# Substitutions in a nanobody against a VRR-NUC domain-containing protein

The target is a VRR-NUC domain-containing protein from a marine sediment metagenome.

Target sequence: MVKGGNGSRKRKGDRFELAVVKDQERIGRWAAKLRQGGGEVVDIIAVERCGDGMCTLHSHVSHVFLIQAKVGGYMNPVERERLVMEAQAIAATPLMAWKDKGIQYKDIS

Starting nanobody, numbered sequentially along the chain: QLQLVESGGGLVQAGGSMRLSCAASRNSDIYLYGWHRQAPGKQRELVAKIWYLRAAYADSVKGRFTISRDNTKNTVYLQMNSLKVEDTAVYYCAARTVTTTRTYWGQGTQVTVSS

All structures and binding changes described here are a model's predictions, not measurements.

## Design 1: T97→G

Per the model, T97→G probably does not alter affinity for the target. T97, in the binder's CDR3, hydrogen-bonds to target R29 through its backbone, and glycine makes the same bond. A main-chain bond needs no particular side chain, which may explain the tolerance. The starting nanobody remains the working design, the one on which the next substitution is made.

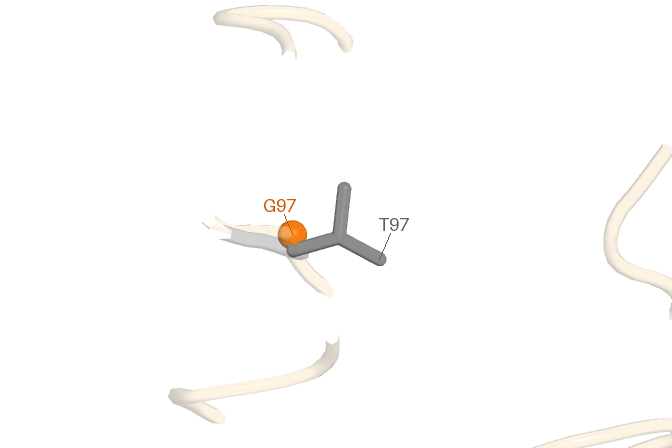
T97→G, with the old side chain in gray and the new residue in orange; target residues, blue in other close-ups, are too distant to be drawn. Each close-up shows one of several predicted models, with close polar atoms joined by dashes; the text follows the consensus of the predictions, so the two can differ.

## Design 2: Y33→W

With Y33→W included, the binder is expected to track the working design closely. This CDR1 tyrosine only grazes target M54, and the larger tryptophan does no more. The extra aromatic surface apparently finds nothing to cover, and Y33 stays.

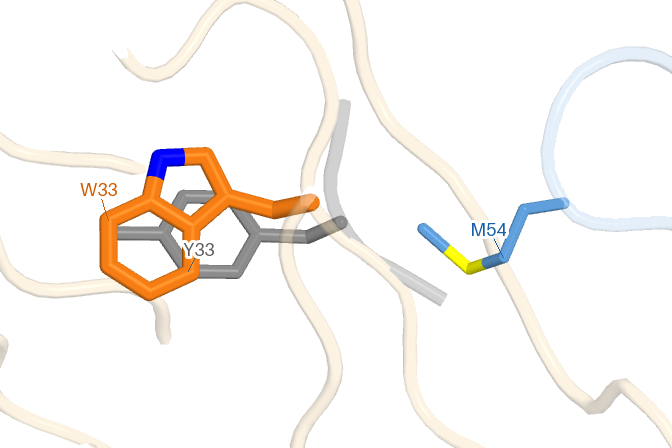
Y33→W beside target M54.

## Design 3: T99→Y

The affinity prediction for T99→Y is an improvement over the working design. In CDR3, T99 makes only glancing contact with target I27, R29 and Y105. Tyrosine reaches a target strand, where it packs against Q104 and Y105 and hydrogen-bonds to Q104 and to the backbone of Y105.

The gain plausibly comes from pairing a broad ring for packing with a hydroxyl for polar contact. Elsewhere, binder L46 and Y52 pick up packing with target M54 and V84, respectively, while Y52 loses its hydrogen bond to target Q88. T99→Y is carried forward into the working design.

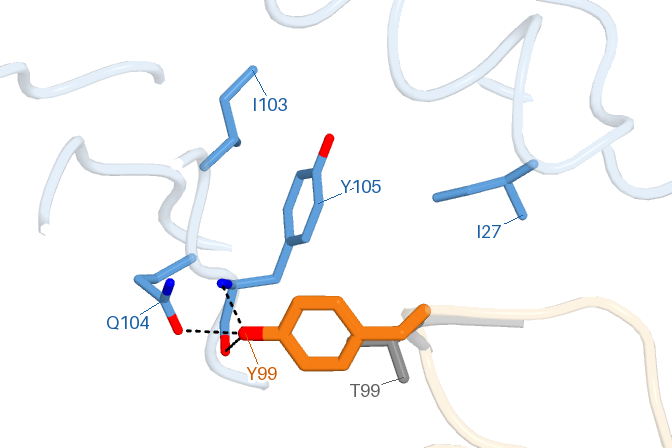
T99→Y with target I27, I103, Q104 and Y105.

## Design 4: R54→F

With R54→F in place, predicted binding is about the same as for the working design. R54, in CDR2, hydrogen-bonds to the backbone of Q88 in a target helix and rests against target A91. Phenylalanine gives up the bond but packs against both residues, and binder L53 also settles against Q88. The added packing may offset the lost bond. R54 is retained.

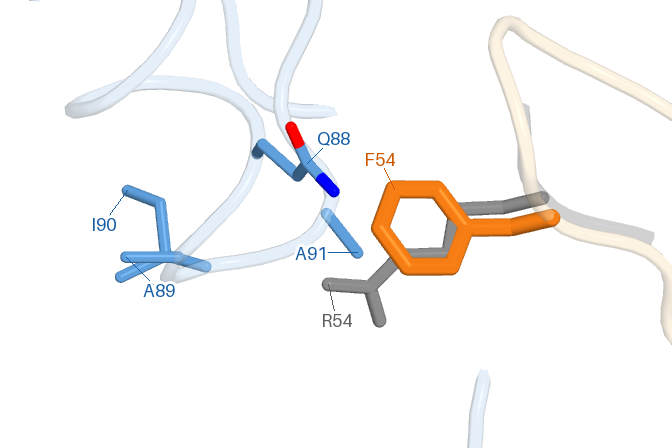
R54→F alongside target Q88, A89, I90 and A91.

## Design 5: Y99→I

In our computational screen, Y99→I is predicted to weaken binding. The tyrosine's hydrogen bonds and packing with target Q104 and Y105 disappear, leaving isoleucine just brushing target I27, R29 and Y105, as threonine did. Hydrophobicity alone seems insufficient when the side chain is short and has no polar tip. The working design keeps Y99.

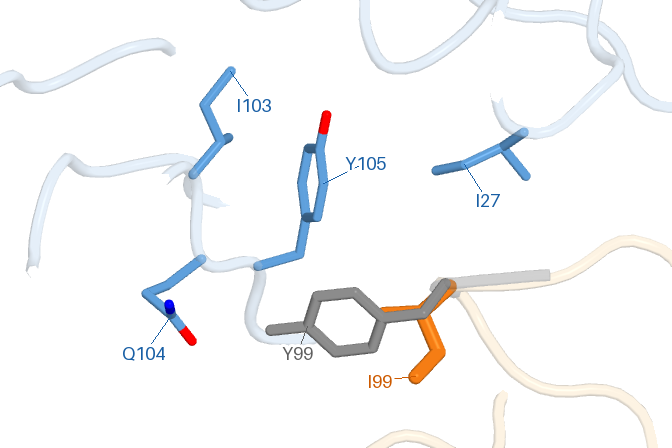
Y99→I with target I27, I103, Q104 and Y105.

## Design 6: T101→D

Relative to the working design, T101→D does not alter the modelled association with the target. T101, in CDR3, lies against target I27, G28 and E48. Aspartate keeps only the I27 packing and brings a negative charge close to that of E48. Like charges normally repel, so the contacts do not explain the lack of a penalty. The substitution is not adopted.

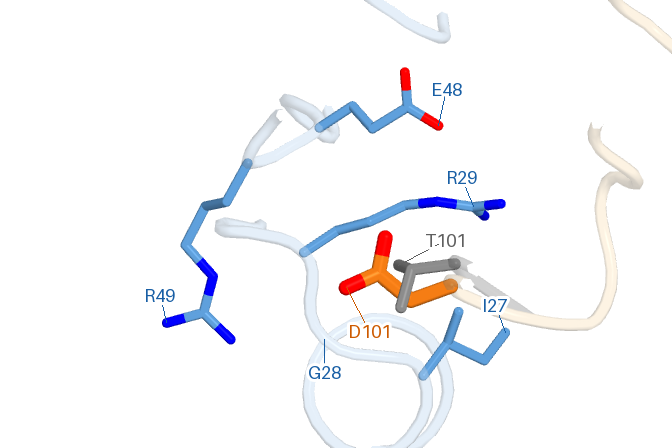
T101→D among target I27, G28, R29, E48 and R49.

## Design 7: K49→V

According to the model, K49→V probably lowers affinity by a large margin. In the working design, this CDR2 lysine hydrogen-bonds to the backbone of target M54 and lies against L57 in the same target loop. With valine, the model cannot place the binder reliably, so there are no new contacts to interpret.

Lysine offers a long hydrocarbon stem and an amine that can bond to a backbone carbonyl. Valine has neither the reach nor the amine, so a reasonable inference is that the binder loses an anchor on this loop. K49 stays.

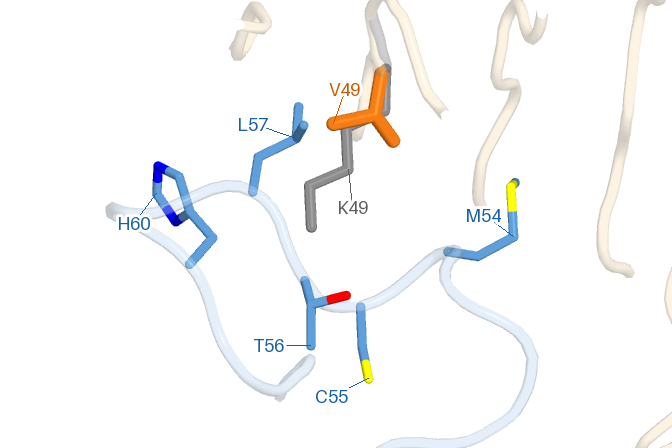
K49→V, laid onto the working design's pose, with target M54, C55, T56, L57 and H60.

## Design 8: Y99→V

As long as it carries Y99→V, the binder is expected to underperform the working design. Valine only skims target I27, R29 and Y105, without the tyrosine's packing and hydrogen bonds at Q104 and Y105. Binder W51 also loses its packing against target A91. Threonine, isoleucine and valine are all short and β-branched, and none appears able to engage the strand. Y99 is kept.

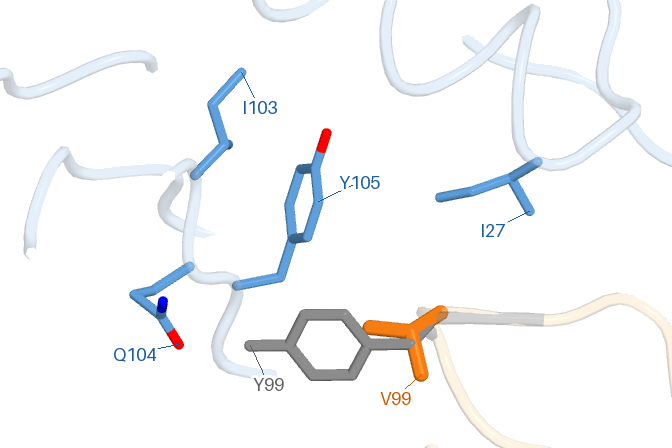
Y99→V near target I27, I103, Q104 and Y105.

## Design 9: W51→S

For W51→S, computed affinity shows no real departure from the working design. W51, in CDR2, packs against target H63 and A91 and hydrogen-bonds to the A91 backbone, whereas serine makes no consistent contact. Binder Y52 also loses packing with target V84 and Q88, as does binder V98 with target Y105.

The contacts do not account for this outcome, a reminder that a well-connected residue need not be essential. With no gain from serine, W51 remains.

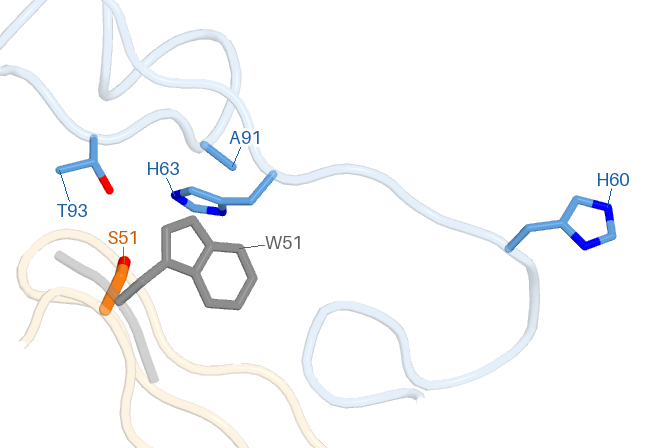
W51→S with target H60, H63, A91 and T93.

## Design 10: A58→V

With A58→V in place, modelled binding roughly matches that of the working design. A58, in CDR2, sits at the fringe of the interface in faint contact with target L57, and valine finds no stable partner. The added nonpolar bulk seems to go unused, and the substitution is set aside.

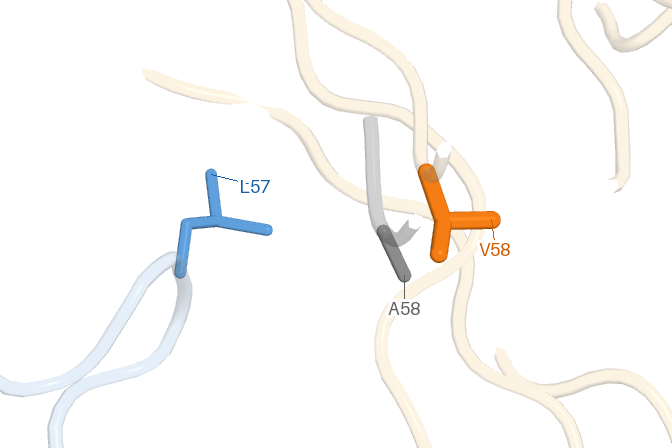
A58→V near target L57.

## Design 11: R54→V

Our screen predicts that R54→V leaves binding essentially unchanged. Valine loses the arginine's hydrogen bond to the backbone of target Q88 but still packs against target A91. Arginine, phenylalanine and valine all touch A91 and all fare alike, which suggests that neither the charge nor the hydrogen bond matters much here. R54 again stays.

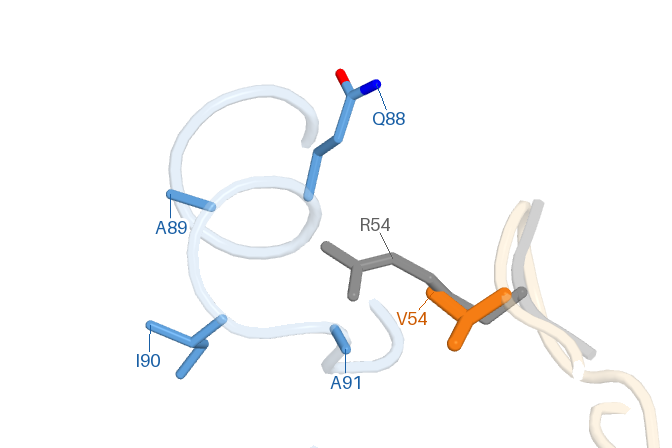
R54→V alongside target Q88, A89, I90 and A91.

## Design 12: R96→K

Relative to the working design, R96→K strengthens the predicted association with the target. R96, in CDR3, forms salt bridges with target E48 and D52 and packs against target M54. Lysine keeps the E48 bridge and the M54 packing but drops the bridge to D52, and binder V98 loses its packing against target Y105.

The visible changes are all losses, so they do not explain the gain. One possibility is that lysine's compact charged tip fits beside E48 more easily than arginine's broad one. R96→K joins T99→Y in the working design.

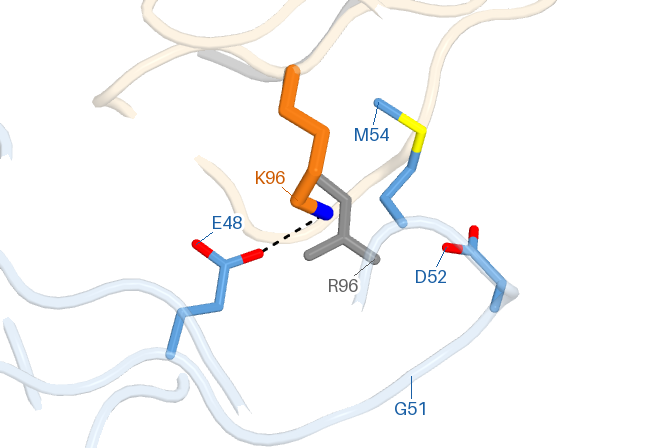
R96→K with target E48, G51, D52 and M54.

## Design 13: T101→P

Per the model, T101→P probably lowers affinity for the target. Of the threonine's contacts with target I27, G28 and E48, proline keeps only I27. The neighboring binder residue, T100, also loses its backbone hydrogen bond to target R29.

Aspartate gives up the same packing without penalty in design 6, although that design still has R96. The likelier cause is therefore proline's ring, which restricts the main chain and may pull this stretch of CDR3 out of line with R29. T101 is retained.

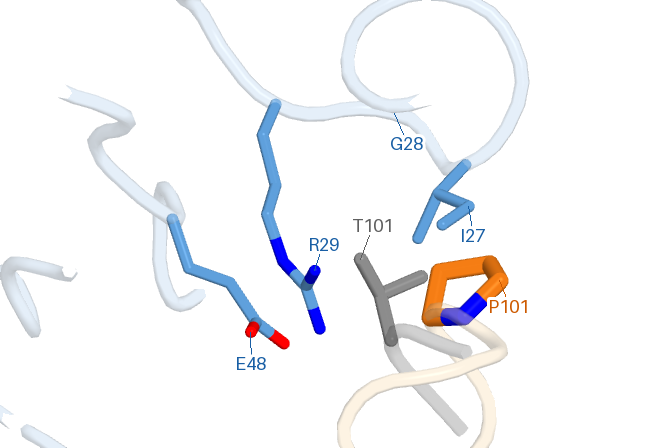
T101→P among target I27, G28, R29 and E48.

## Design 14: A56→K

A binder carrying A56→K is expected to stay level with the working design. A56, in CDR2, lightly touches target L57, and lysine merely grazes L57 and H58. Binder K49 regains a hydrogen bond to the backbone of target M54, but the new charge has no firm partner of its own, which may be why little changes. A56 stays.

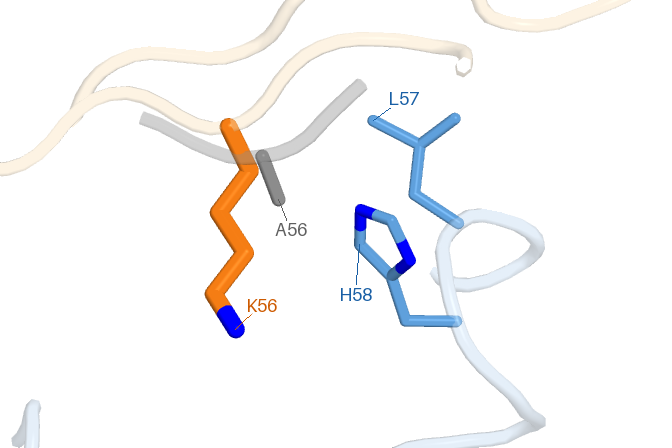
A56→K beside target L57 and H58.

## Design 15: Y99→V

The affinity prediction for Y99→V, now made alongside K96, is a decline from the working design. Here the tyrosine packs against target Y105 and hydrogen-bonds to its backbone, while valine again has only marginal contact with target I27, R29 and Y105. Tyrosine is favored even without a Q104 contact, which points to Y105 as an important partner. Y99 is kept.

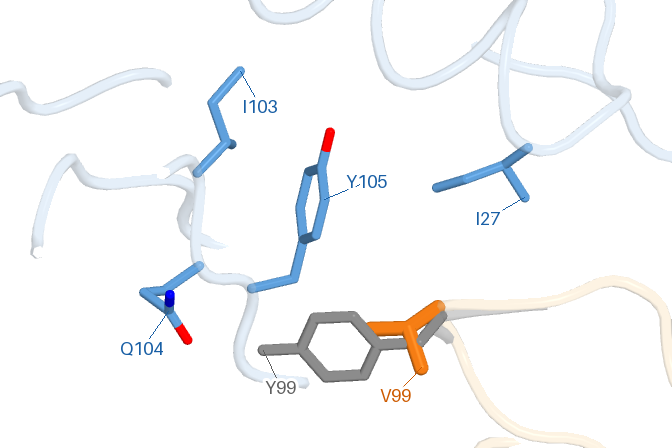
Y99→V with target I27, I103, Q104 and Y105.

## Design 16: Y52→G

With Y52→G in place, predicted binding is stronger than for the working design. Y52, in CDR2, packs against target V84, Q88 and S109, whereas glycine retains only a faint touch on S109. Over in CDR3, binder V98 recovers its packing against target Y105.

The local loss of contacts does not explain the improvement. Removing the ring, or freeing the CDR2 backbone, may let the rest of the binder seat better. Y52→G is carried forward.

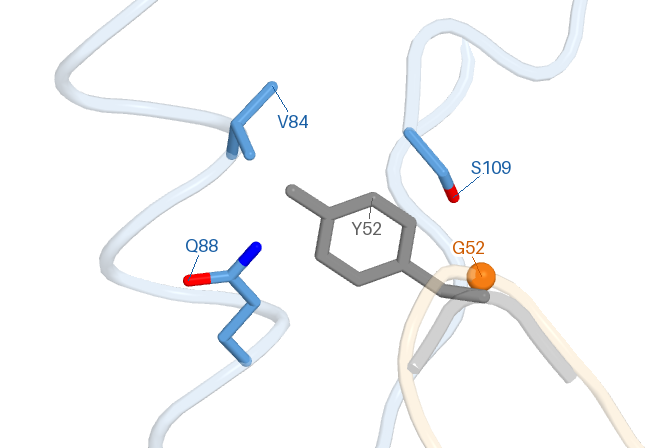
Y52→G with target V84, Q88 and S109.

## Y52→G + R96→K + T99→Y

The best design of the series combines Y52→G + R96→K + T99→Y. It is predicted to bind far better than the starting nanobody, and its interface is modelled with confidence.

Final sequence: QLQLVESGGGLVQAGGSMRLSCAASRNSDIYLYGWHRQAPGKQRELVAKIWGLRAAYADSVKGRFTISRDNTKNTVYLQMNSLKVEDTAVYYCAAKTVYTTRTYWGQGTQVTVSS

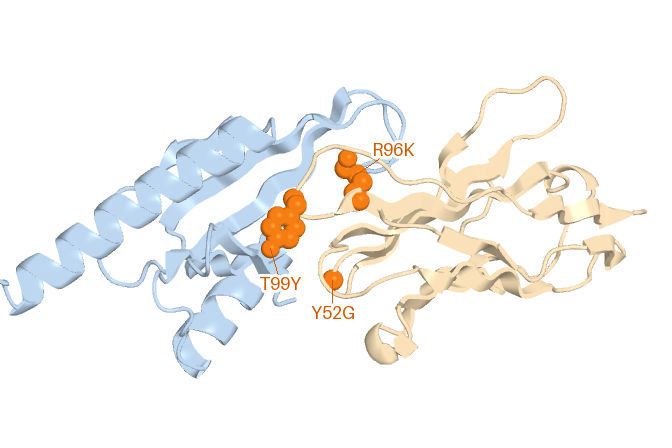
The whole final complex, with the target in pale blue, the binder in pale orange and the side chains that differ from the start as orange spheres.

## What this target wants from a binder

In CDR3, the predictions favor tyrosine at binder position 99, where it can pack and hydrogen-bond along the target strand at Q104 and Y105. At position 96, facing target E48 and M54, they prefer lysine to arginine. Binder T97, V98 and T100 hold target R29 through their backbones, so the shape of this stretch appears worth preserving.

In CDR2, the predictions favor keeping lysine at position 49, whose long side chain bonds to the backbone of the target loop at M54 or C55. At position 52 they prefer glycine to tyrosine. Binder L32, H36, L46, A94 and T103 also pack around the target loop from M54 to L57, and binder Y31 covers target H63, F65 and D107, but the preferences of these positions are untested.

The substitutions to avoid, on these predictions, are valine at 49 above all, short β-branched residues at 99 and proline at 101. Binder positions 33, 51, 54, 56, 58 and 97 tolerate the replacements tried but gain nothing from them. More contact is not always favored: the predicted gains at 52 and 96 both come from smaller residues that touch less of the target.